Minibinder mutants against a DinB-like domain-containing protein from Flavobacteriaceae

The target is a DinB-like domain-containing protein from Flavobacteriaceae.

Target sequence: MEYTFDICLKNRHLLERFIKSHTLEELNKIPDGFNNNIIWNIGHSIATQQLLTYGLSGLTPSVSMEFINSYKKGTKPERDVTQEEVCLMHEMLFDTLKTLQRDYKAGIFKDFKEYTLSTTGGTLSKVEHGLDFNNFHEGLHLGCIIQLSKLVKD

Starting minibinder, the first current lead: GDDDDDDDDDEEQREFMRALLELFLSKMASEFEAGADKKEIEQKLKDGMELYAPYLTPEEAALFERLLAEAKQ

Computed backbone of the complex, before any changes:
């Protein structure tokens, strides 16, 4: 899992670069033809990691339920996020990973609900599978952010 | 935008959240029977209600309310 967590960290640094290189307006902008924005894709990456690890293990996520409900699959931006919310999300990029890695090393992920992904047809049967799929999923949303970034710049 | 994305995502998300909910309820019932701290169980059930309420069957909702009431005693 050492490599898997290294990739998680690298993904979070890539997401951080978009927070640091975009204005609040750019982070919130929903370009024509899109249903979401850069900041939603960042929040969605955080929320989905929590659900694929803690959630499928029957454990309470390490972020608020309000955050999960705002960014889980099937949601979309309902209002602009504030600069304060962006700053909190920026901290969460790394705090959630640090907490997850600590909890993994502590062995708290004992039970796991087997779940077959509709996206790939793959079956997750343990938390390590959830962690591996999460790296793929964050990569998909990083790709979305790259395209959104091109449209909101200029 | 493509409207098909929203409909498929909602059904997939419901199935996913149902999977999480099923394990969560099983673990809460087991922890309660094992004599876990009632304040900790109460907080987990409040968090779970906020997250899982839209996905509960009537039978699960009744179980959820019963466990919450017992944890508060």
């Amino acid at each position: 899992m050492e490599y898997t967590f290294d990739i998680c960290l690298k993904n979070r640094h890539l997401l951080e670069r978009f927070i640091k290189s975009h204005t609040l307006e750019e982070l919130n902008k929903i370009p024509d033809g899109f249903n979401n924005n850069i900041i939603w894709n960042i929040g969605h990456s955080i929320a989905t990691q929590q659900l694929l690890t803690y959630g499928l293990s029957g454990l309470t996520p390490s972020v608020s339920m309000e955050f999960i409900n705002s960014y889980k699959k099937g949601t979309k931006p309902e209002r602009d996020v504030t600069q304060e919310e962006v700053c909190l999300m920026h901290e969460m990029l790394f705090d959630t990973l640090k907490t997850l890695q600590r909890d993994y090393k502590a062995g708290i992920f004992k039970d796991f609900k087997e779940y077959t992904l509709s996206t790939t047809g793959g079956t997750l049967s343990k938390v390590e599978h959830g962690l591996d799929f999460n790296n793929f999923h964050e990569g998909l949303h990083l790709g979305c952010i790259i395209q959104l970034s091109k449209l909101v710049k200029d | 935008g493509d409207d098909d994305d929203d409909d498929d995502d909602d059904e997939e998300q419901r199935e996913f959240m149902r999977a999480l909910l099923e394990l969560f309820l099983s673990k809460m019932a087991s922890e309660f029977e094992a004599g876990a701290d009632k304040k900790e169980i109460e907080q987990k059930l409040k968090d779970g209600m906020e997250l899982y309420a839209p996905y509960l069957t009537p039978e699960e909702a009744a179980l959820f309310e019963r466990l919450l009431a017992e944890a508060k005693q």

The structures and effects described here are all model-based predictions, and none has been tested experimentally.

The first mutant carried p.Lys27Arg, in the binder's helix 1. It was predicted to bind far worse, so the starting design remained the current lead. Lys27 had hydrogen-bonded through its side chain to the backbone of the target's Ser57, packed against Gly58 and formed a salt bridge with Asp111. Arginine keeps the positive charge, but the model found no reliable placement for the mutant. The larger arginine head group may simply not have suited a spot that lysine filled.

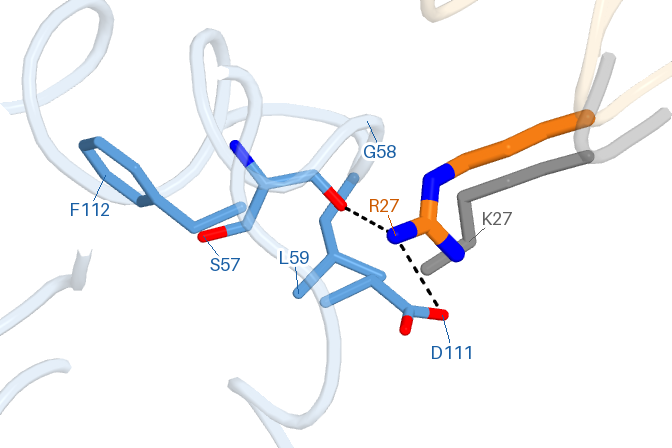
Close-up of p.Lys27Arg near target residues Ser57, Gly58, Leu59, Asp111 and Phe112, with the old side chain in gray, the new one in orange and the target in blue. Here and below, any dashes link polar atoms that lie close in one sampled model; the description keeps to bonds found in a majority of the models.

The next mutant, p.Leu20Ile, also changed helix 1. Predicted affinity was about the same, and the mutation was not carried forward. Leu20 had packed on the target's Leu51, Gly55 and Leu56, and Ile20 touched the same three residues. The two side chains are equal in size and both greasy, which probably explains the small effect. Elsewhere, the binder's Asp47 lost its packing on Thr60.

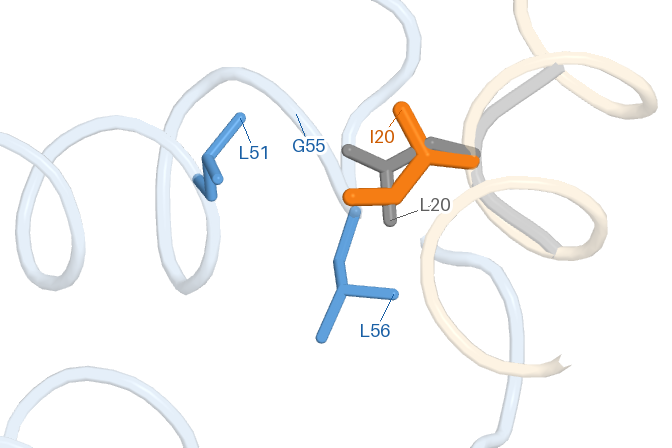
Close-up of p.Leu20Ile beside target residues Leu51, Gly55 and Leu56.

Two helix 1 mutations were then combined, p.Glu12Lys and p.Lys27Arg. The double mutant was expected to hurt binding badly, and the current lead stayed in place. Glu12 had formed a salt bridge with the target's Lys73 and had hydrogen-bonded to and packed on Ser118. A lysine there would place positive charge near positive charge, a likely handicap. Because no dependable pose emerged and p.Lys27Arg was also present, the harm cannot be assigned to position 12.

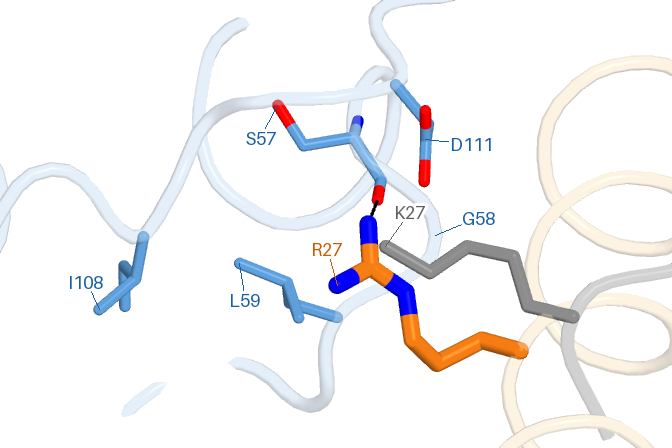
Close-up of p.Lys27Arg from the double mutant, with target residues Ser57, Gly58, Leu59, Ile108 and Asp111.

p.Asp4Glu lay in the loop before helix 1. This mutant was predicted to bind better and became the current lead. Neither Asp4 nor Glu4 made a steady contact with the target, and both carry a negative charge. The contacts therefore do not explain the gain.

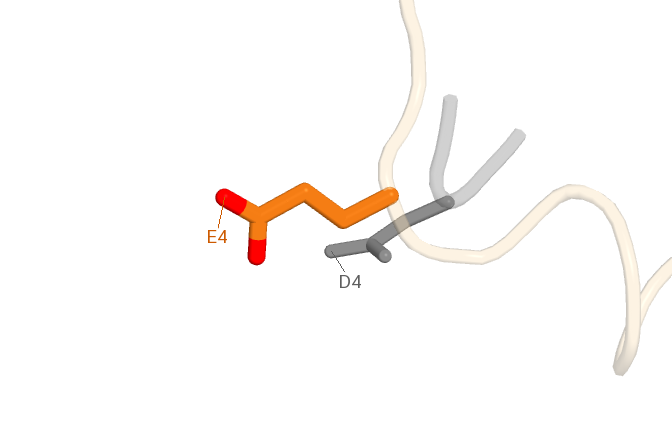
Close-up of p.Asp4Glu, where no target residue is close enough to be drawn.

On that background, p.Leu20Tyr and p.Phe24Leu were introduced together in helix 1. The pair was predicted to impair binding severely, and neither mutation was kept. Leu20 had packed on Leu51, Gly55 and Leu56 of the target, while Phe24 had made only slight contact with Gly58 and Thr60. Tyrosine is much bulkier than leucine and may have been too large for position 20, but the model gave no trustworthy pose and the two changes were never separated.

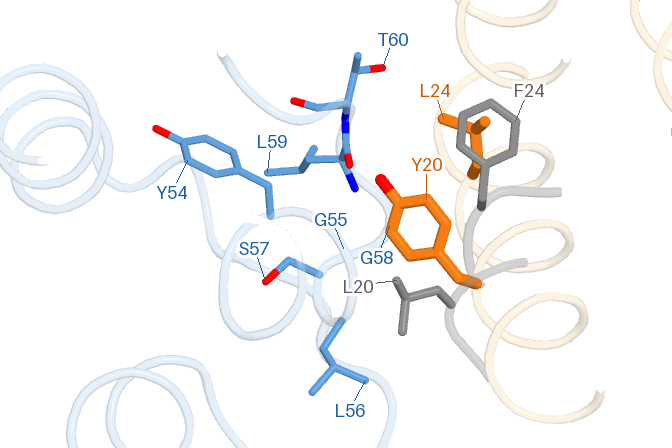
Close-up of p.Leu20Tyr and p.Phe24Leu, with the mutant laid onto the earlier design's pose, near target residues Tyr54, Gly55, Leu56, Ser57, Gly58, Leu59 and Thr60.

p.Glu50Tyr, in helix 2, made a far poorer predicted binder, and the current lead was unchanged. Glu50 had packed on the target's Met65, and its backbone had hydrogen-bonded to Asn69. Tyr50 kept the backbone bond but packed on Glu66 instead. Gln13 gained a side-chain hydrogen bond to the backbone of Lys73, while Ala19 lost packing on Tyr115, Leu23 on Asp111 and Asp47 on Thr60. The bulk of tyrosine may have disturbed the fit of the two helices.

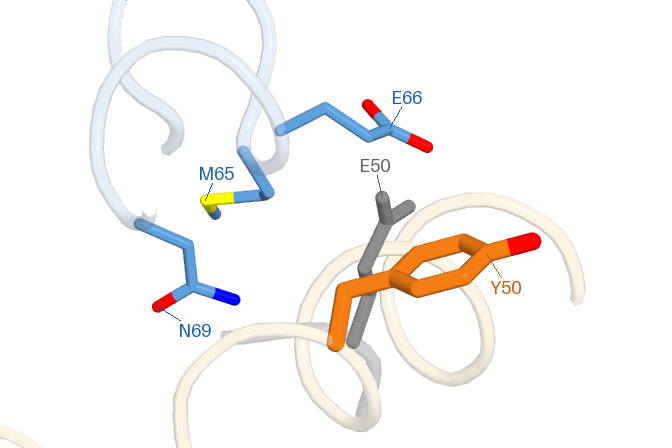
Close-up of p.Glu50Tyr beside target residues Met65, Glu66 and Asn69.

p.Asp2Ala returned to the loop before helix 1. Predicted affinity hardly moved, and the mutation was left out. Residue 2 made no steady target contact as aspartate or as alanine, so losing its charge probably mattered little to the interface.

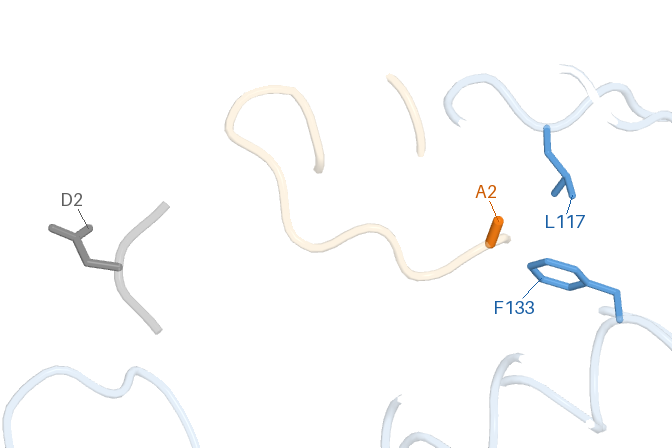
Close-up of p.Asp2Ala, with the old binder laid onto the new pose, near target residues Leu117 and Phe133.

In helix 2, p.Tyr55Phe was predicted to bind far worse, and the current lead was retained. Tyr55 had hydrogen-bonded to the target's Lys72. Phenylalanine keeps the aromatic ring but lacks the hydroxyl, so it cannot replace that bond, a plausible reason for the drop. No reliable pose was available to show what Phe55 did instead.

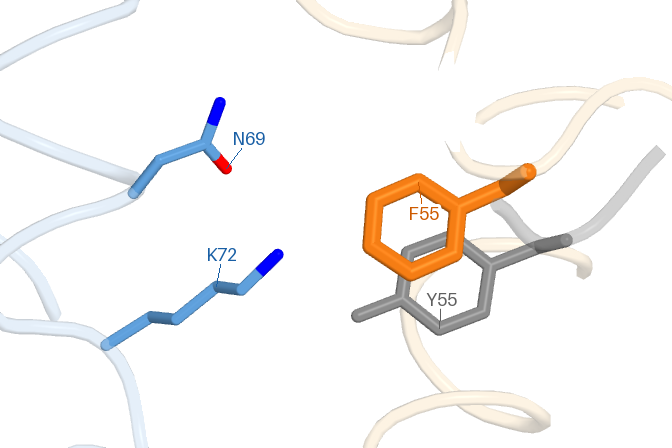
Close-up of p.Tyr55Phe near target residues Asn69 and Lys72.

The next mutant joined p.Phe16Val and p.Leu23Tyr, both in helix 1. Together they were expected to hurt binding greatly, and both were dropped. Phe16 had packed on the target's Leu51, Leu52, Leu56 and Tyr115; Leu23 had covered Ser57, Gly58, Asp111, Phe112 and Lys113. Valine offers less greasy surface than phenylalanine, and tyrosine is larger and more polar than leucine, so either could have contributed. With no settled pose, the shares remain unknown.

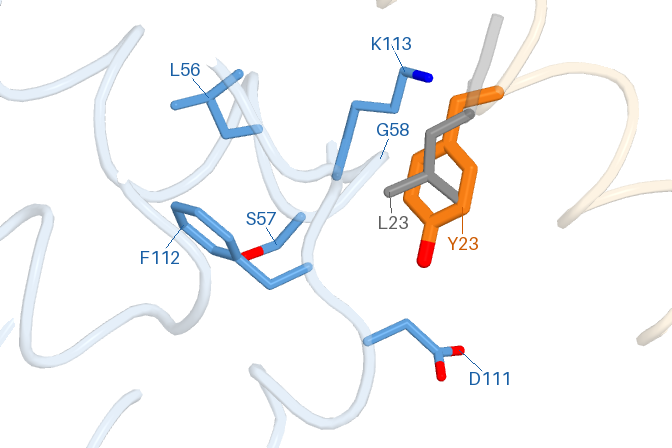
Close-up of p.Leu23Tyr beside target residues Leu56, Ser57, Gly58, Asp111, Phe112 and Lys113.

p.Glu15Asp in helix 1 was paired with p.Glu50His in helix 2. Predicted affinity was far lower, leaving the current lead as it was. Glu15 had only grazed the target's Tyr115, whereas Glu50 had packed on Met65 and bonded to Asn69 through its backbone. The loss of glutamate at position 50 may have weighed more, since p.Glu50Tyr had also fared badly, but the pose was unreliable and the pair was not split.

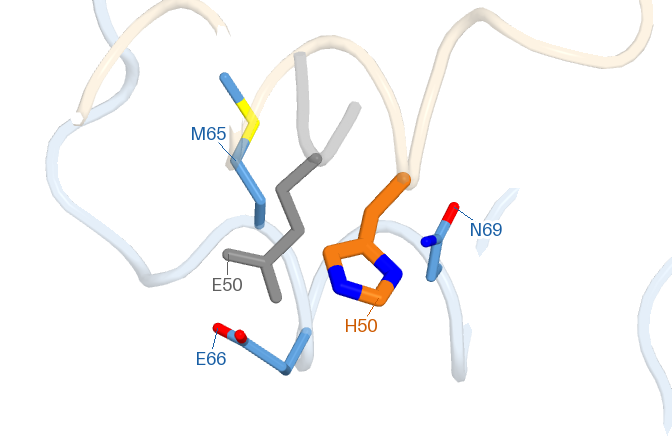
Close-up of p.Glu50His near target residues Met65, Glu66 and Asn69.

p.Tyr55Asp tested helix 2 again and was likewise predicted to impair binding severely, so Tyr55 stayed. An aspartate could in principle attract the positively charged Lys72 that Tyr55 had hydrogen-bonded. It is also much smaller and has no ring, which suggests that opposite charge alone could not stand in for tyrosine. The model placed this mutant without confidence.

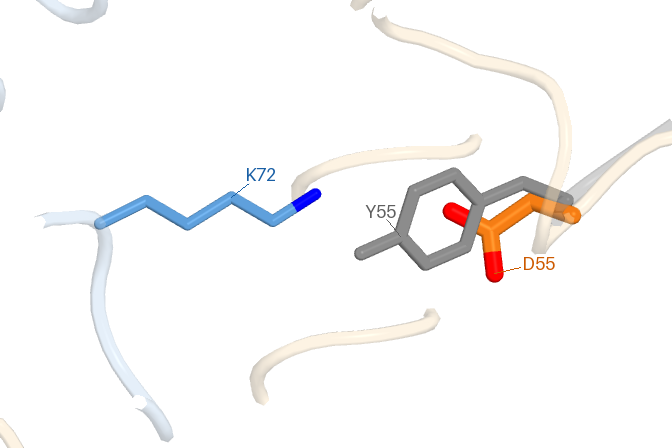
Close-up of p.Tyr55Asp beside target residue Lys72.

p.Glu15Arg and p.Leu20Gln came together in helix 1. The double mutant was a better predicted binder and became the current lead. Where Glu15 had hardly met Tyr115, Arg15 packed on it, hydrogen-bonded to it and also bonded through its side chain to the backbone of Thr116. Gln20 kept the packing of Leu20 on Leu51, Gly55 and Leu56, and Phe24 gained packing on Gly58. The new arginine contacts may have helped, although the two mutations were not tested apart.

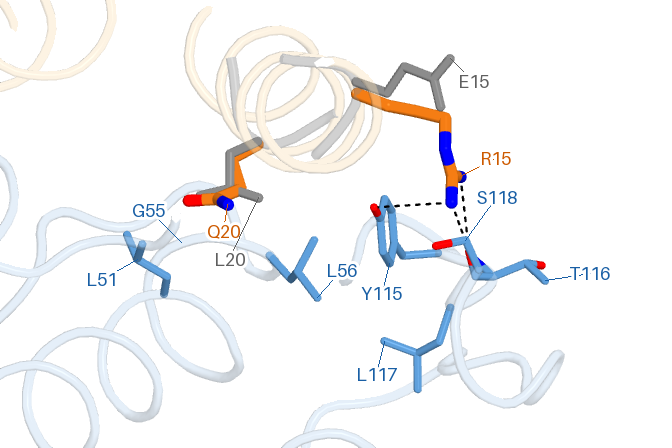
Close-up of p.Leu20Gln and p.Glu15Arg near target residues Leu51, Gly55, Leu56, Tyr115, Thr116, Leu117 and Ser118.

p.Arg15Trp then replaced that arginine. It was predicted to bind worse, and Arg15 was kept. Trp15 made only a passing contact with Tyr115, without the hydrogen bonds to Tyr115 and the backbone of Thr116, and Ala19 lost its packing on Tyr115. Tryptophan is large and aromatic but has no positive charge and far less hydrogen-bonding capacity, which may be why it fell short here.

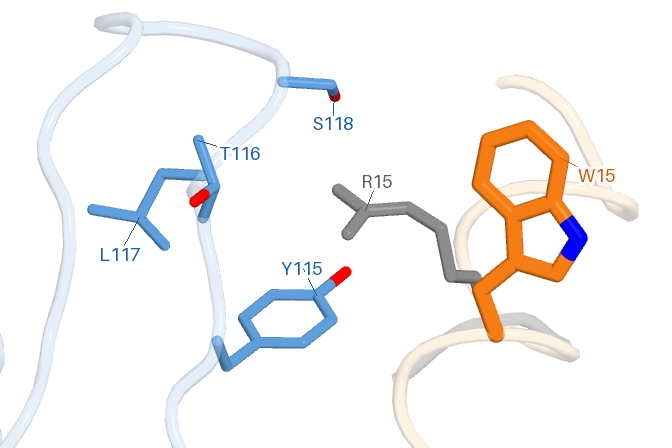
Close-up of p.Arg15Trp beside target residues Tyr115, Thr116, Leu117 and Ser118.

p.Phe16Met in helix 1 was combined with p.Asp47Tyr in helix 2. The pair was a far poorer predicted binder, and neither was carried forward. Met16 held on to Leu56 and Tyr115 but lost Leu51 and Leu52. Tyr47 kept Thr60 and Met65, added packing on Pro61 and Ser64, and hydrogen-bonded to the backbone of Val63 and Met65. Gln13 gained packing on Lys72 and Gln20 a side-chain bond to the backbone of Leu51. Against these gains, Glu50 lost its backbone bond to Asn69 and Leu51 of the binder its packing on Met65. The weaker greasy contact at position 16 may have contributed, but the pair hides each share.

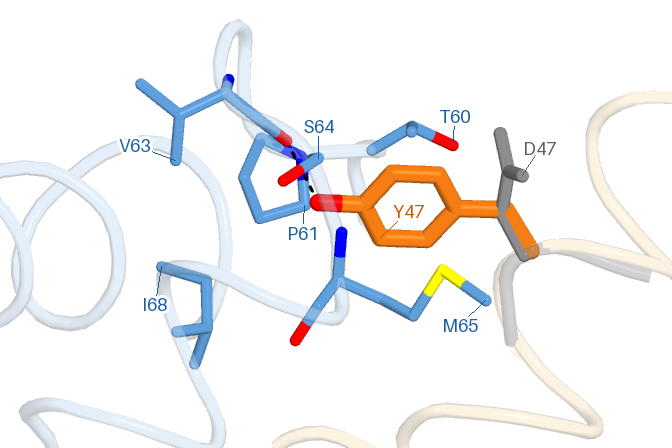
Close-up of p.Asp47Tyr near target residues Thr60, Pro61, Val63, Ser64, Met65 and Ile68.

p.Ala19Leu, in helix 1, was predicted to impair binding severely, and alanine remained. Both residues packed on the target's Lys113 and Tyr115. With leucine, however, Arg15 lost its hydrogen bond to Tyr115 and Gln20 its packing on Leu51, though Glu12 gained packing on Tyr115. The larger side chain probably crowded its neighbors.

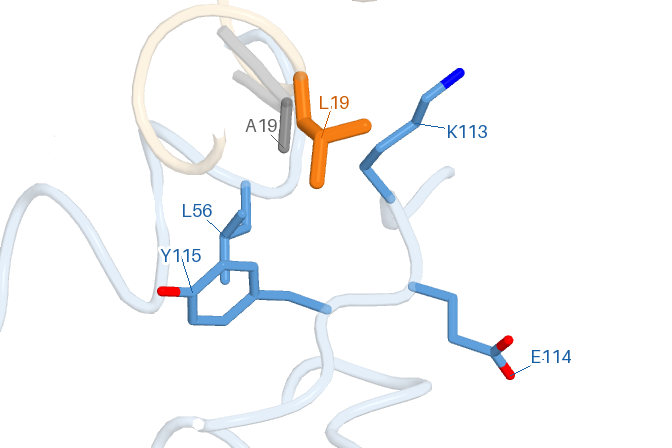
Close-up of p.Ala19Leu beside target residues Leu56, Lys113, Glu114 and Tyr115.

p.Asp10Lys and p.Gln13Asp, both in helix 1, left predicted affinity about level, and the current lead stood. Residue 10 had no steady target contact before or after. Gln13 had packed on Lys73 and bonded to its backbone; Asp13 kept the packing and formed a salt bridge with Lys72 instead. Glu12 also gained packing on Lys73, and Met17 on Lys72. One polar contact may have offset the loss of another.

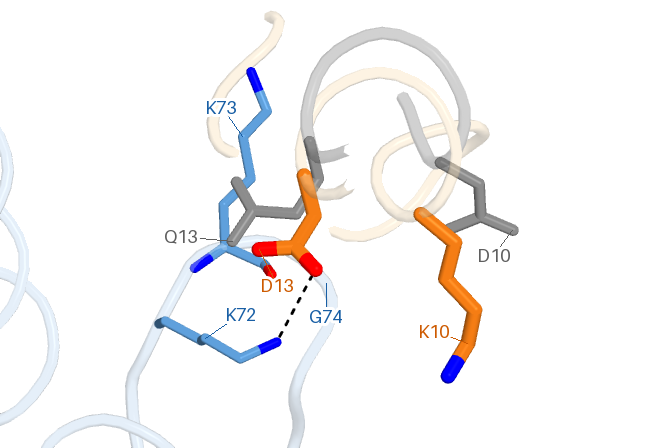
Close-up of p.Gln13Asp and p.Asp10Lys near target residues Lys72, Lys73 and Gly74.

p.Asp5Thr in the leading loop was joined with p.Glu22Tyr in helix 1. This mutant was predicted to bind worse, and both mutations were left out. Residue 5 had no steady contact in either form. Glu22 had formed a salt bridge with Lys113, whereas Tyr22 met nothing steadily; Lys27 gained packing on Leu59. Loss of the charge pairing is a likely cause, though the pair was not separated.

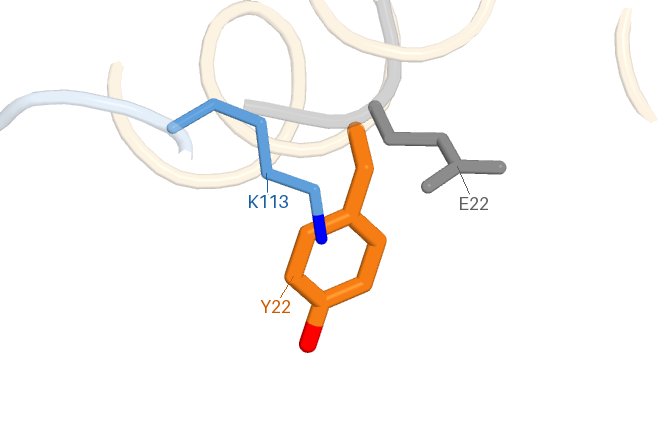
Close-up of p.Glu22Tyr beside target residue Lys113.

The best design overall was thus the lead carrying p.Asp4Glu, p.Glu15Arg and p.Leu20Gln, predicted to bind far better than the starting design.

Best design: GDDEDDDDDDEEQRRFMRAQLELFLSKMASEFEAGADKKEIEQKLKDGMELYAPYLTPEEAALFERLLAEAKQ

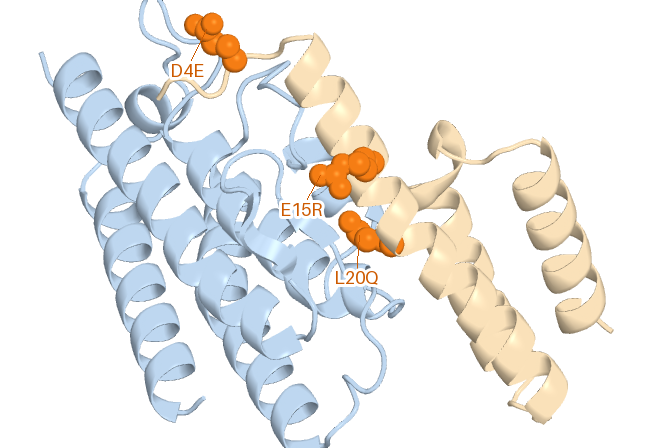
The whole complex of the best design, with the target in pale blue, the binder in pale orange and the side chains that differ from the start as orange spheres.

For this target, the predictions favor a helix 1 that combines greasy and charged contacts. Phe16 and Leu23 cover the target's greasy and mixed surface from Leu51 to Gly58 and around Tyr115; their replacements failed only in pairs, so keeping them is sensible but unproven. Position 20 accepted leucine, isoleucine and, alongside Arg15, glutamine; tyrosine there is best avoided, with the doubt that it was tried with another change. Position 19 wants a small alanine. Position 15 favors arginine over tryptophan beside Tyr115. Lys27 should stay lysine, since arginine failed even alone. Acids suit the lysines of the target: Asp9 and Glu12 face Lys73, and Glu22 faces Lys113, although the latter two were changed only in pairs. In helix 2, Tyr55 seems to need both its ring and its hydroxyl near Lys72, and Glu50 should not become tyrosine, nor probably histidine. Asp47 is best left alone until tested by itself. In the leading loop, residue 2 tolerated alanine, while Glu4 was favored for reasons the contacts do not show.